Target, a bacterial HEAT repeat domain-containing protein: MVFNLLKNESASQRIQAVNYSEELSSPDSEIIEALINTLNSDKSTNVRLAAVYSLARFKTNNKVKNAFIETLNKQDDPMIQIVIINILVEMEEVKAVDELQDLLRNKDLNEQVKKQAEMGVEVLS

Starting antibody Fv: VH: QVQLVESGGGVVQPGRSLRLSCAASGFTFSKHRMHWVRQTPDRGLEWVAIITQHGSKKFYADSVKGRFTISRDNYKNTLYLQMNSLRAEDTAVYFCAREEFDVRTRSSRLYWGQGTLVTVSS VL: DIQMTQSPSTLSASVGDRVTITCRASQSVYDDLAWYQQKPGKAPKLLIYKASTLETGVPSRFSGSGSGTEFTLTISGLQPDDFVTYYCLQEQKPYTFGQGTKVEIK

In silico complex, binder last:
């Protein structure tokens, strides 16, 4: 059910699929993987952002932590980047420092993302 | 005093393996990306590999990809280069280098060890 | 890979001369360009980073300029110790050195 809705042509329907996945009980590894795929590949910024918030519930899941670290430099939207940085700081994930400094090497980085990444390096270091 | 001391170089036959080490002291090792760079008289300086502060990302030159592995032990303050399937063209002085990255200016500086010689010959 | 073309390969000069070494990148490296000096048998030593910023302890006769794809190292008033080899390094992605410039005494 959720998997089919995540492939719908409508971004609104894909957001509803993400929201529906939040109503499911205990985390299913297939649901988590589907949300990670949505985060990494969905063409809609709003759908990707919804996936970020849905995945943020799994604060101790190593697959989710690693997915946030790995996607950070692949995202091109400043809001998604800022939200992920904040989540990684909340999770106290020291490995995020490597990715934050890699992000800061991007000379075209949005100024607010730059400031957030600098804060993340300071706090997590 | 900041120091980087490479070791593990020597003479090996083609197809064999060798492991280089770089002992770091005088700075907080885990706060720095680390590099291996090699040099020959005829080809000059060639970047080989980079490893991030906690080892989450590794980057390799195309000439060594699949044969060399960079790693680090932040407890022992040691950088490693595992060199497999060695070829004659891998003969070089191998340097380790510490990267200083300033997050505010987003600039890098490399500071180098003295190097260790690897000779690959029959 | 970003290719770095460094010129000249060899440069002959006298003590007191002003010399210029050039590096050209195959695509923009912004200001992620460094210059290193290497004396025979020694490790490279940082002179200039971020295209134009002088490293602490490096004499002011060394200067760097450029951005994007064209960069120069200038040595004003060559000293005896400056007759060594110089390399540029791009640090944008991944890392690529120029082939070096040997400065020889005339």
């Amino acid at each position: 059910m959720v998997f089919n809705l995540l492939k719908n042509e409508s971004a609104s329907q894909r957001i509803q699929a993400v929201n529906y996945s939040e109503e499911l009980s205990s985390p299913d590894s297939e649901i988590i993987e589907a949300l990670i795929n949505t985060l990494n590949s969905d063409k809609s910024t709003n759908v990707r952002l919804a996936a970020v918030y849905s995945l943020a519930r799994f604060k101790t899941n190593n697959k989710v932590k690693n997915a946030f670290i790995e996607t950070l430099n692949k995202q091109d939207d400043p809001m998604i980047q800022i939200v992920i940085i904040n989540i990684l700081v909340e999770m106290e994930e020291v490995k995020a420092v490597d990715e934050l400094q890699d992000l800061l090497r991007n000379k075209d980085l949005n100024e607010q993302v730059k400031k957030q990444a600098e804060m993340g390096v300071e706090v997590l270091s | 005093q900041v120091q980087l001391v490479e070791s593990g170089g020597g003479v090996v036959q083609p197809g064999r393996s060798l492991r280089l080490s770089c002992a770091a002291s005088g700075f907080t090792f885990s706060k720095h990306r680390m590099h291996w760079v090699r040099q020959t008289p005829d080809r000059g300086l060639e970047w080989v590999a980079i490893i991030t502060q906690h080892g989450s990302k590794k980057f390799y030159a195309d000439s060594v990809k699949g044969r060399f592995t960079i790693s680090r032990d932040n407890y022992k303050n040691t950088l490693y280069l595992q060199m497999n399937s060695l070829r004659a063209e891998d003969t070089a002085v191998y340097f380790c280098a510490r990267e200083e990255f300033d997050v505010r200016t987003r600039s890098s500086r490399l500071y180098w060890g003295q190097g260790t010689l690897v000779t690959v010959s029959s | 890979d970003i290719q770095m073309t460094q010129s000249p390969s060899t440069l002959s000069a006298s003590v007191g001369d002003r010399v210029t070494i050039t590096c050209r990148a195959s695509q923009s490296v912004y200001d992620d360009l460094a210059w290193y000096q290497q004396k025979p048998g020694k490790a490279p030593k940082l002179l200039i980073y971020k295209a134009s910023t002088l490293e602490t302890g490096v004499p002011s006769r060394f200067s760097g300029s450029g951005s994007g794809t064209e960069f120069t190292l200038t040595i004003s008033g060559l000293q005896p110790d400056d007759f060594v080899t110089y390399y540029c390094l791009q640090e944008q992605k991944p890392y690529t050195f120029g082939q070096g410039t040997k400065v020889e005494i005339k």

The site is mostly helical. It includes an acidic patch (D98, E99, D102), nonpolar side chains (V94, V97, L104, V121), the basic R105 and an adjoining loop bearing K107 and D108. Antibody residues are marked HC (heavy chain) or LC (light chain), and unmarked residues belong to the target. Numbering is sequential along each chain.

At the start, CDR-H2 faces the acidic patch, CDR-H3 covers L104 and R105, and CDR-L1 meets the loop. Each variant is compared with its parent, the best design up to that point. All structures and binding effects described here are computed predictions, not measurements.

## Variant 1

Q: Is binding to the target preserved with HC V103T and LC Y30W?

A: No, it's predicted to be reduced. HC V103 rests against Q101 and L104, while threonine keeps only L104. LC Y30 lies against K107 and D108 and hydrogen-bonds to D108, but tryptophan finds no stable contact. Losing the tyrosine hydroxyl and making the CDR-H3 contact more polar may both contribute.

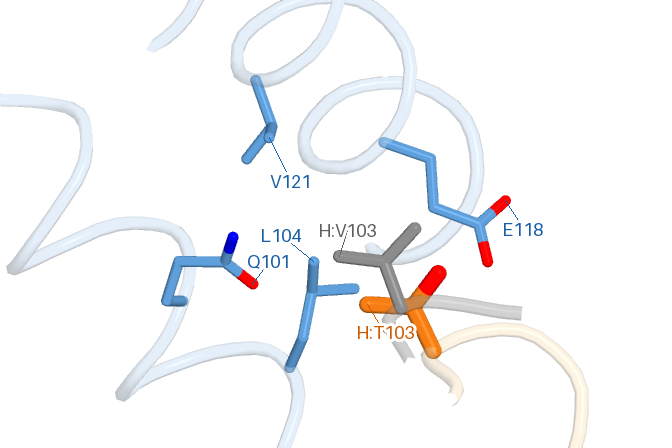
HC V103T near Q101, L104, E118 and V121, with the old side chain gray, the new one orange and target residues blue. In every panel, a dashed line is a polar contact in that particular model; some don't hold up in repeat predictions, and the text doesn't count them.

## Variant 2

Q: Is this binder improved by HC E99R and HC R106T?

A: It appears not; predicted binding worsens sharply. In the parent, HC E99 forms a salt bridge with R105, and HC R106 lies along L104, K107 and K114 while hydrogen-bonding to the N106 backbone. The variant cannot be placed reliably on the target, so its contacts are unknown. Plausibly, the charge reversal repels R105 and threonine is too short to replace arginine.

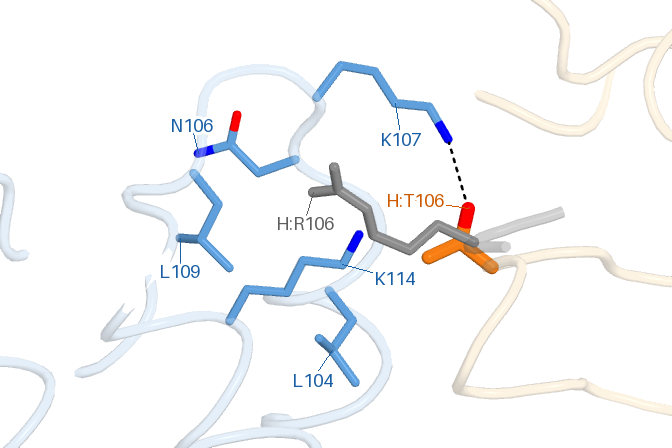
HC R106T with target residues L104, N106, K107 and K114.

## Variant 3

Q: Is HC G55S with HC S56T an upgrade over the parent for binding?

A: Yes, it's a predicted upgrade. HC position 55 only grazes D98, whether it is glycine or serine. HC T56 gives up the serine's backbone hydrogen bond to D98 but keeps the side-chain bond, and now nestles against K95 and D98. HC H54 also gains contact with K95, and HC R106 adds a backbone hydrogen bond to K107. Threonine's extra methyl group may tighten the fit, although neither mutation is tested alone. Both are carried forward.

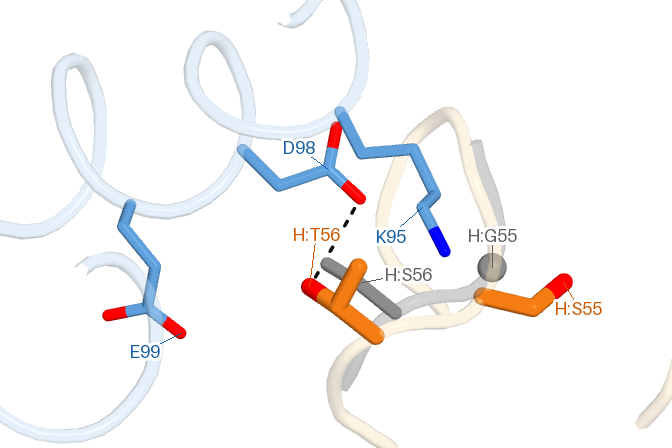
HC G55S and HC S56T beside target residues K95, D98 and E99.

## Variant 4

Q: What do HC R106N and LC D32Q do to binding?

A: They severely impair predicted binding. HC R106 hydrogen-bonds to the backbone around L104, N106 and K107 and leans on L104 and K114, whereas the shorter asparagine merely rests against K107. Neutral LC Q32 loses the aspartate's salt bridge to K107. Some heavy-chain contacts with Q101 disappear as well. Together, the mutations probably loosen the hold of both chains on the target loop.

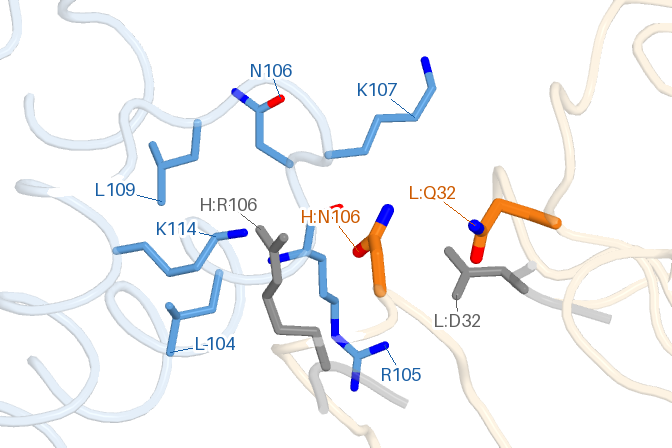
HC R106N and LC D32Q around target residues L104, N106, K107 and K114.

## Variant 5

Q: In which direction do HC H54L and HC S55I shift affinity?

A: Downward; affinity is expected to drop. HC H54 touches V94, K95 and D98 and bonds to D98 through both side chain and backbone. Leucine loses the K95 contact and the side-chain bond. HC I55 and its neighbors gain backbone bonds to D98, while HC R106 loses its bond to K107. Two hydrophobic side chains may be a poor match for this largely charged surface.

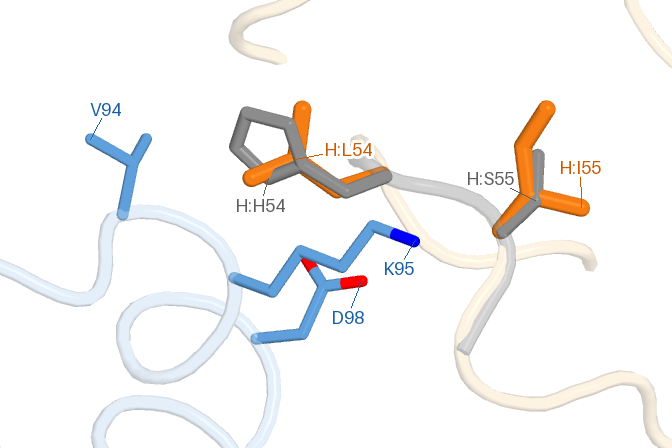
HC H54L and HC S55I beside target residues V94, K95 and D98.

## Variant 6

Q: With HC H54F and LC D32L, is the binder better, worse or equivalent?

A: A much worse binder, by prediction. Phenylalanine sits against V94 and V97 and retains the backbone bond to D98, but lacks histidine's side-chain bond. LC L32 cannot form the K107 salt bridge and makes no lasting contact. Several heavy-chain contacts with Q101 also vanish. New CDR-H2 backbone bonds to D98 apparently do not make up for these losses.

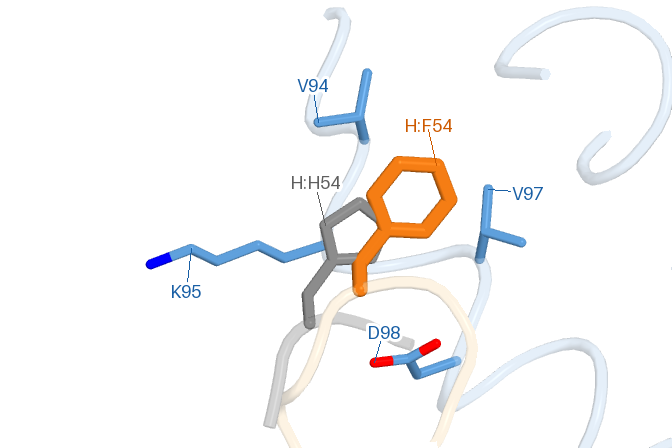
HC H54F with target residues V94, K95, V97 and D98.

## Variant 7

Q: Is binding preserved in the variant carrying HC T56N and LC D32E?

A: No, it's predicted to be greatly reduced. The parent uses HC T56 to engage K95 and D98, and LC D32 to pair with K107. No trustworthy bound arrangement emerges for the variant, so contacts cannot explain the size of the drop. Since the mutations conserve polarity and charge, side-chain shape or length may matter at one or both positions.

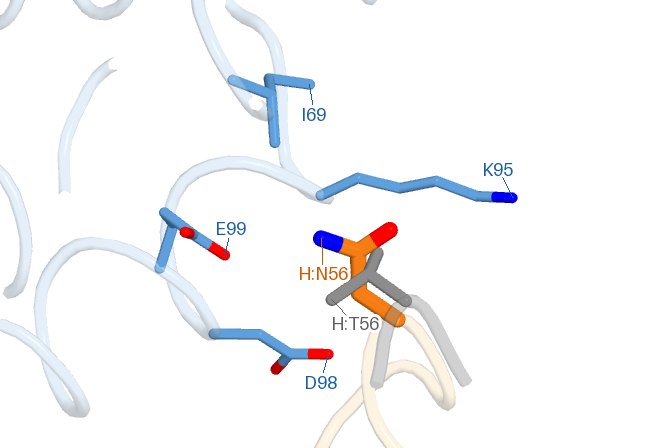
HC T56N with target residues I69, K95, D98 and E99.

## Variant 8

Q: Is this binder improved by HC S55Q and HC T56M?

A: It appears not; predicted binding hardly changes. Methionine gives up threonine's close fit and hydrogen bond, and only brushes D98. Meanwhile, HC Q55 reaches K95, D98 and target E99 and makes a backbone bond to D98, where serine scarcely made contact. HC K57 loses its salt bridge to D102. Gains and losses seem to cancel, and the parent is kept.

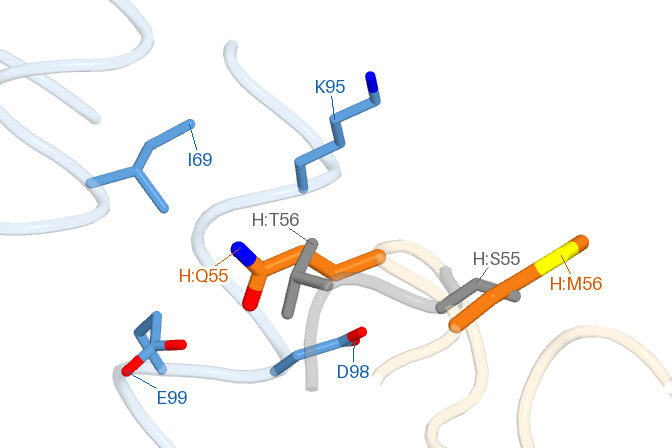
HC S55Q and HC T56M near target residues K95, D98 and E99.

## Variant 9

Q: Is HC R33E with HC Q53R an upgrade over the parent for binding?

A: Yes, it's computed to be an upgrade. HC R33 holds a positive charge close to R105, and glutamate turns that likely repulsion into a salt bridge. HC Q53 hydrogen-bonds only to Q101. The longer arginine keeps that bond, reaches S125, lies against V97 and adds a backbone bond to D98. These gains seem to outweigh losing the side-chain bond from HC H54 to D98 and the contact of HC V103 with Q101. The share due to each mutation is unknown, and both are carried forward.

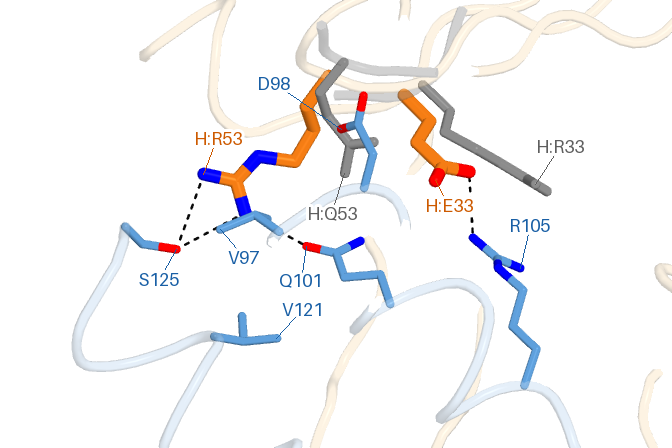
HC R33E and HC Q53R among target residues V97, D98, Q101, R105 and S125.

## Variant 10

Q: What effect do HC R53T and HC S55A have on binding?

A: They impair modelled binding. Both positions keep their backbone bonds to D98, but threonine loses the arginine's contacts with V97, Q101 and S125. This suggests that reach at HC position 53 is valuable, although a cost from the alanine cannot be excluded.

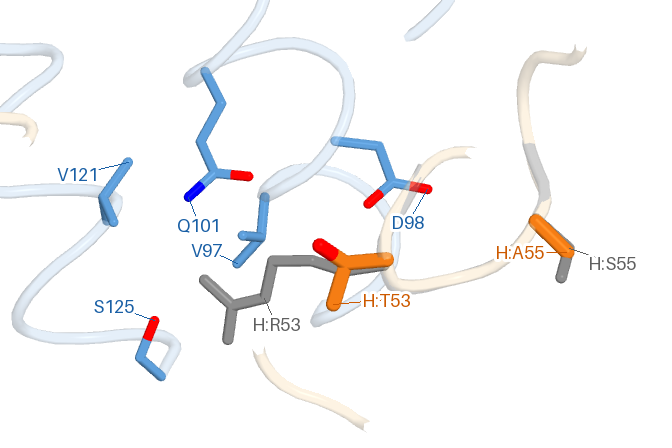
HC R53T and HC S55A with target residues V97, D98, Q101 and S125.

## Variant 11

Q: Which way do LC D32H and LC K50R move affinity?

A: Downward; predicted affinity falls. Histidine still touches K107 but does not reproduce the aspartate's salt bridge. LC K50 sits near the similarly charged K107, while arginine has no persistent target contact. HC R106 now lies close to K107 and loses its bond to the L104 backbone. Removing a negative charge from this basic neighborhood is a plausible cause.

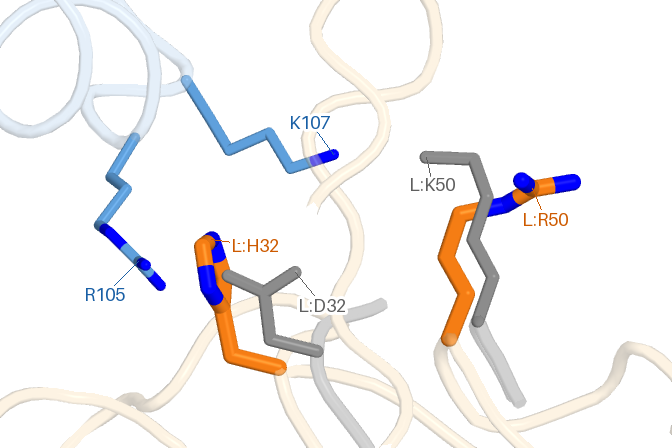
LC D32H and LC K50R near target residues R105 and K107.

## Variant 12

Q: Do HC T52K and LC K93R give a better, worse or equivalent binder?

A: A worse binder, as modelled. HC K52 trades threonine's hydrogen bond to D98 for a salt bridge with D102, but also brings positive charge near R105. LC R93, like the lysine before it, sits against R105 despite their matching charges. The hydrogen bonds from LC Y95 to R105 and from the HC S55 backbone to D98 are lost. Crowding R105 with positive groups may cost more than the new salt bridge returns.

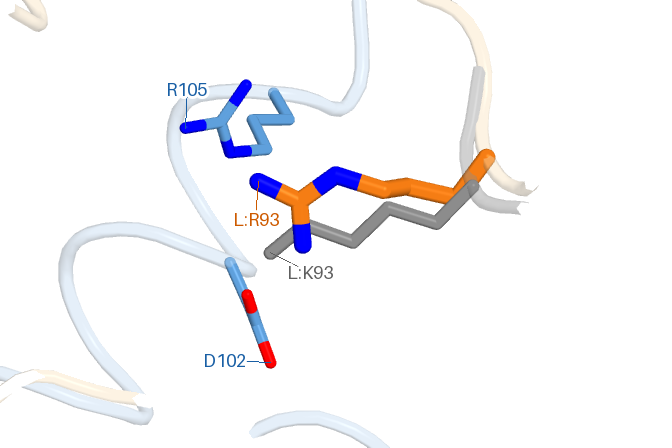
LC K93R with target residues D102 and R105.

## Variant 13

Q: Is binding preserved after HC F101V and LC D31E?

A: No, computed binding is far weaker. In the parent, the HC F101 ring spans Q101, L104 and R105, and LC D31 forms a salt bridge with K107. The variant's position on the target is too uncertain to assign contacts. Valine probably cannot cover the same surface as the ring, and the longer glutamate may misplace its charge.

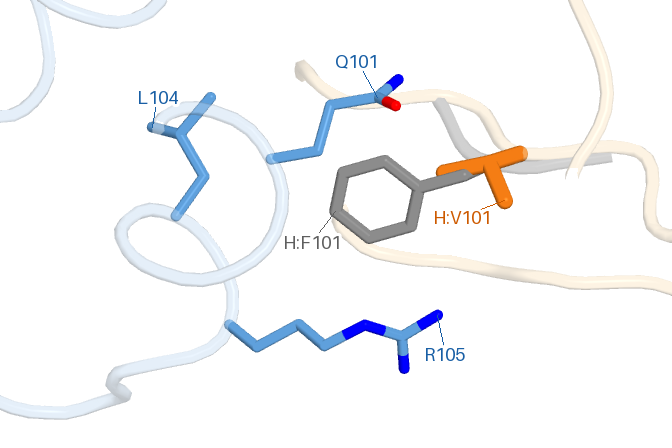
HC F101V with target residues Q101, L104 and R105.

## Variant 14

Q: Is this binder improved by HC H54K and LC Y30F?

A: It appears not; modelled binding worsens. Lysine retains histidine's contacts and adds V97. Phenylalanine stays against K107 but lacks the hydroxyl that bonds to D108. That missing bond is a reasonable suspect, although HC V103 also loses contact with V121, and HC R106 loses its bond to the L104 backbone.

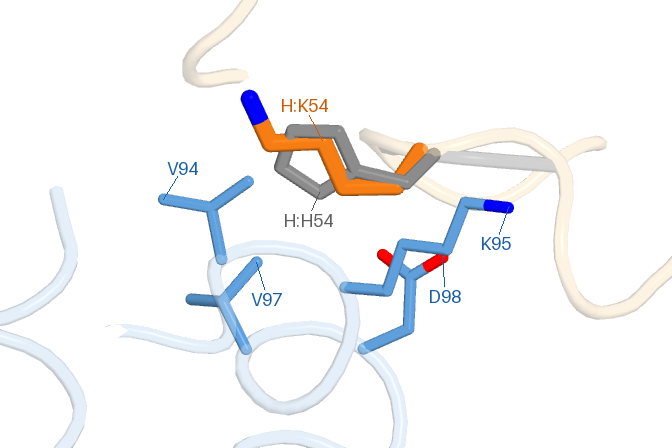
HC H54K beside target residues V94, K95, V97 and D98.

## Variant 15

Q: Is HC S55G with HC V103E an upgrade over the parent for binding?

A: No, it's a predicted downgrade. Glycine keeps the backbone bond to D98. Glutamate maintains valine's contacts with L104 and V121 and gains a hydrogen bond to Q101, but HC R53 loses its own bond to Q101. The cost may come from placing a charge against nonpolar residues, or from a more flexible CDR-H2.

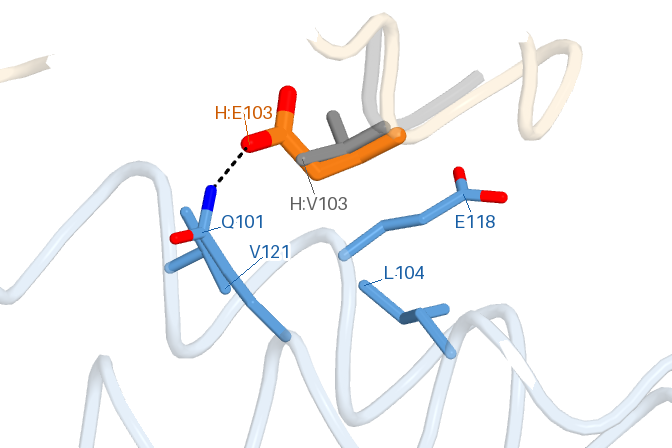
HC V103E near target residues Q101, L104, E118 and V121.

## The resulting design

Variant 9 is the best overall, carrying HC R33E, HC Q53R, HC G55S and HC S56T. Its predicted binding is far better than that of the starting antibody, and its interface is modelled with moderate confidence.

Final sequence: VH: QVQLVESGGGVVQPGRSLRLSCAASGFTFSKHEMHWVRQTPDRGLEWVAIITRHSTKKFYADSVKGRFTISRDNYKNTLYLQMNSLRAEDTAVYFCAREEFDVRTRSSRLYWGQGTLVTVSS VL: DIQMTQSPSTLSASVGDRVTITCRASQSVYDDLAWYQQKPGKAPKLLIYKASTLETGVPSRFSGSGSGTEFTLTISGLQPDDFVTYYCLQEQKPYTFGQGTKVEIK

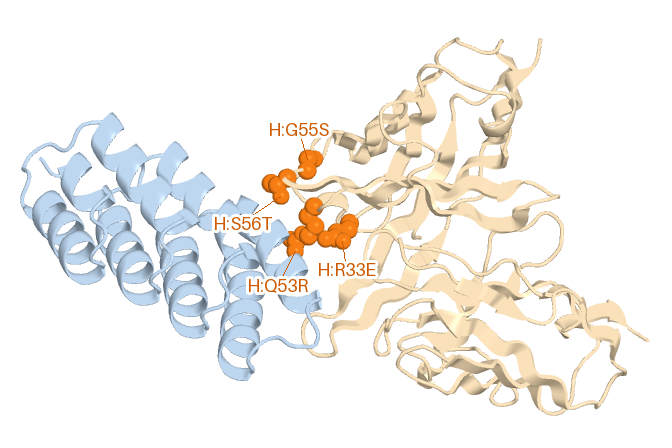
The whole final complex, with the target pale blue, the binder pale orange and the side chains that differ from the start as orange spheres.

## What this target wants

Because every variant combines two mutations, the preferences of single positions are inferences. Around R105, the predictions favor acidic partners at HC E33 and HC E99, with the aromatic HC F101 lying across the helix. Beside it, they favor the small, nonpolar HC V103 against L104 and V121.

At the target loop, the preferred arrangement has LC D31 and LC D32 pairing with K107, the LC Y30 hydroxyl bonding to D108, and the long HC R106 reaching the backbone. Every variant that replaces LC D32 fares worse, even the one with glutamate.

Around D98, the predictions favor a polar CDR-H2. HC T52, HC H54 and HC T56 supply hydrogen bonds and close contact, HC R53 extends to Q101 and S125, and HC K57 pairs with target E99 and D102. HC positions 55 and 56 allow some latitude, since glutamine and methionine together do about as well as serine and threonine.

The predictions argue against adding positive charge near R105, removing acidic partners from K107, or shortening HC R53, HC F101 or HC R106. They also disfavor a polar side chain in place of HC V103, and replacements for LC Y30 that give up its bond to D108.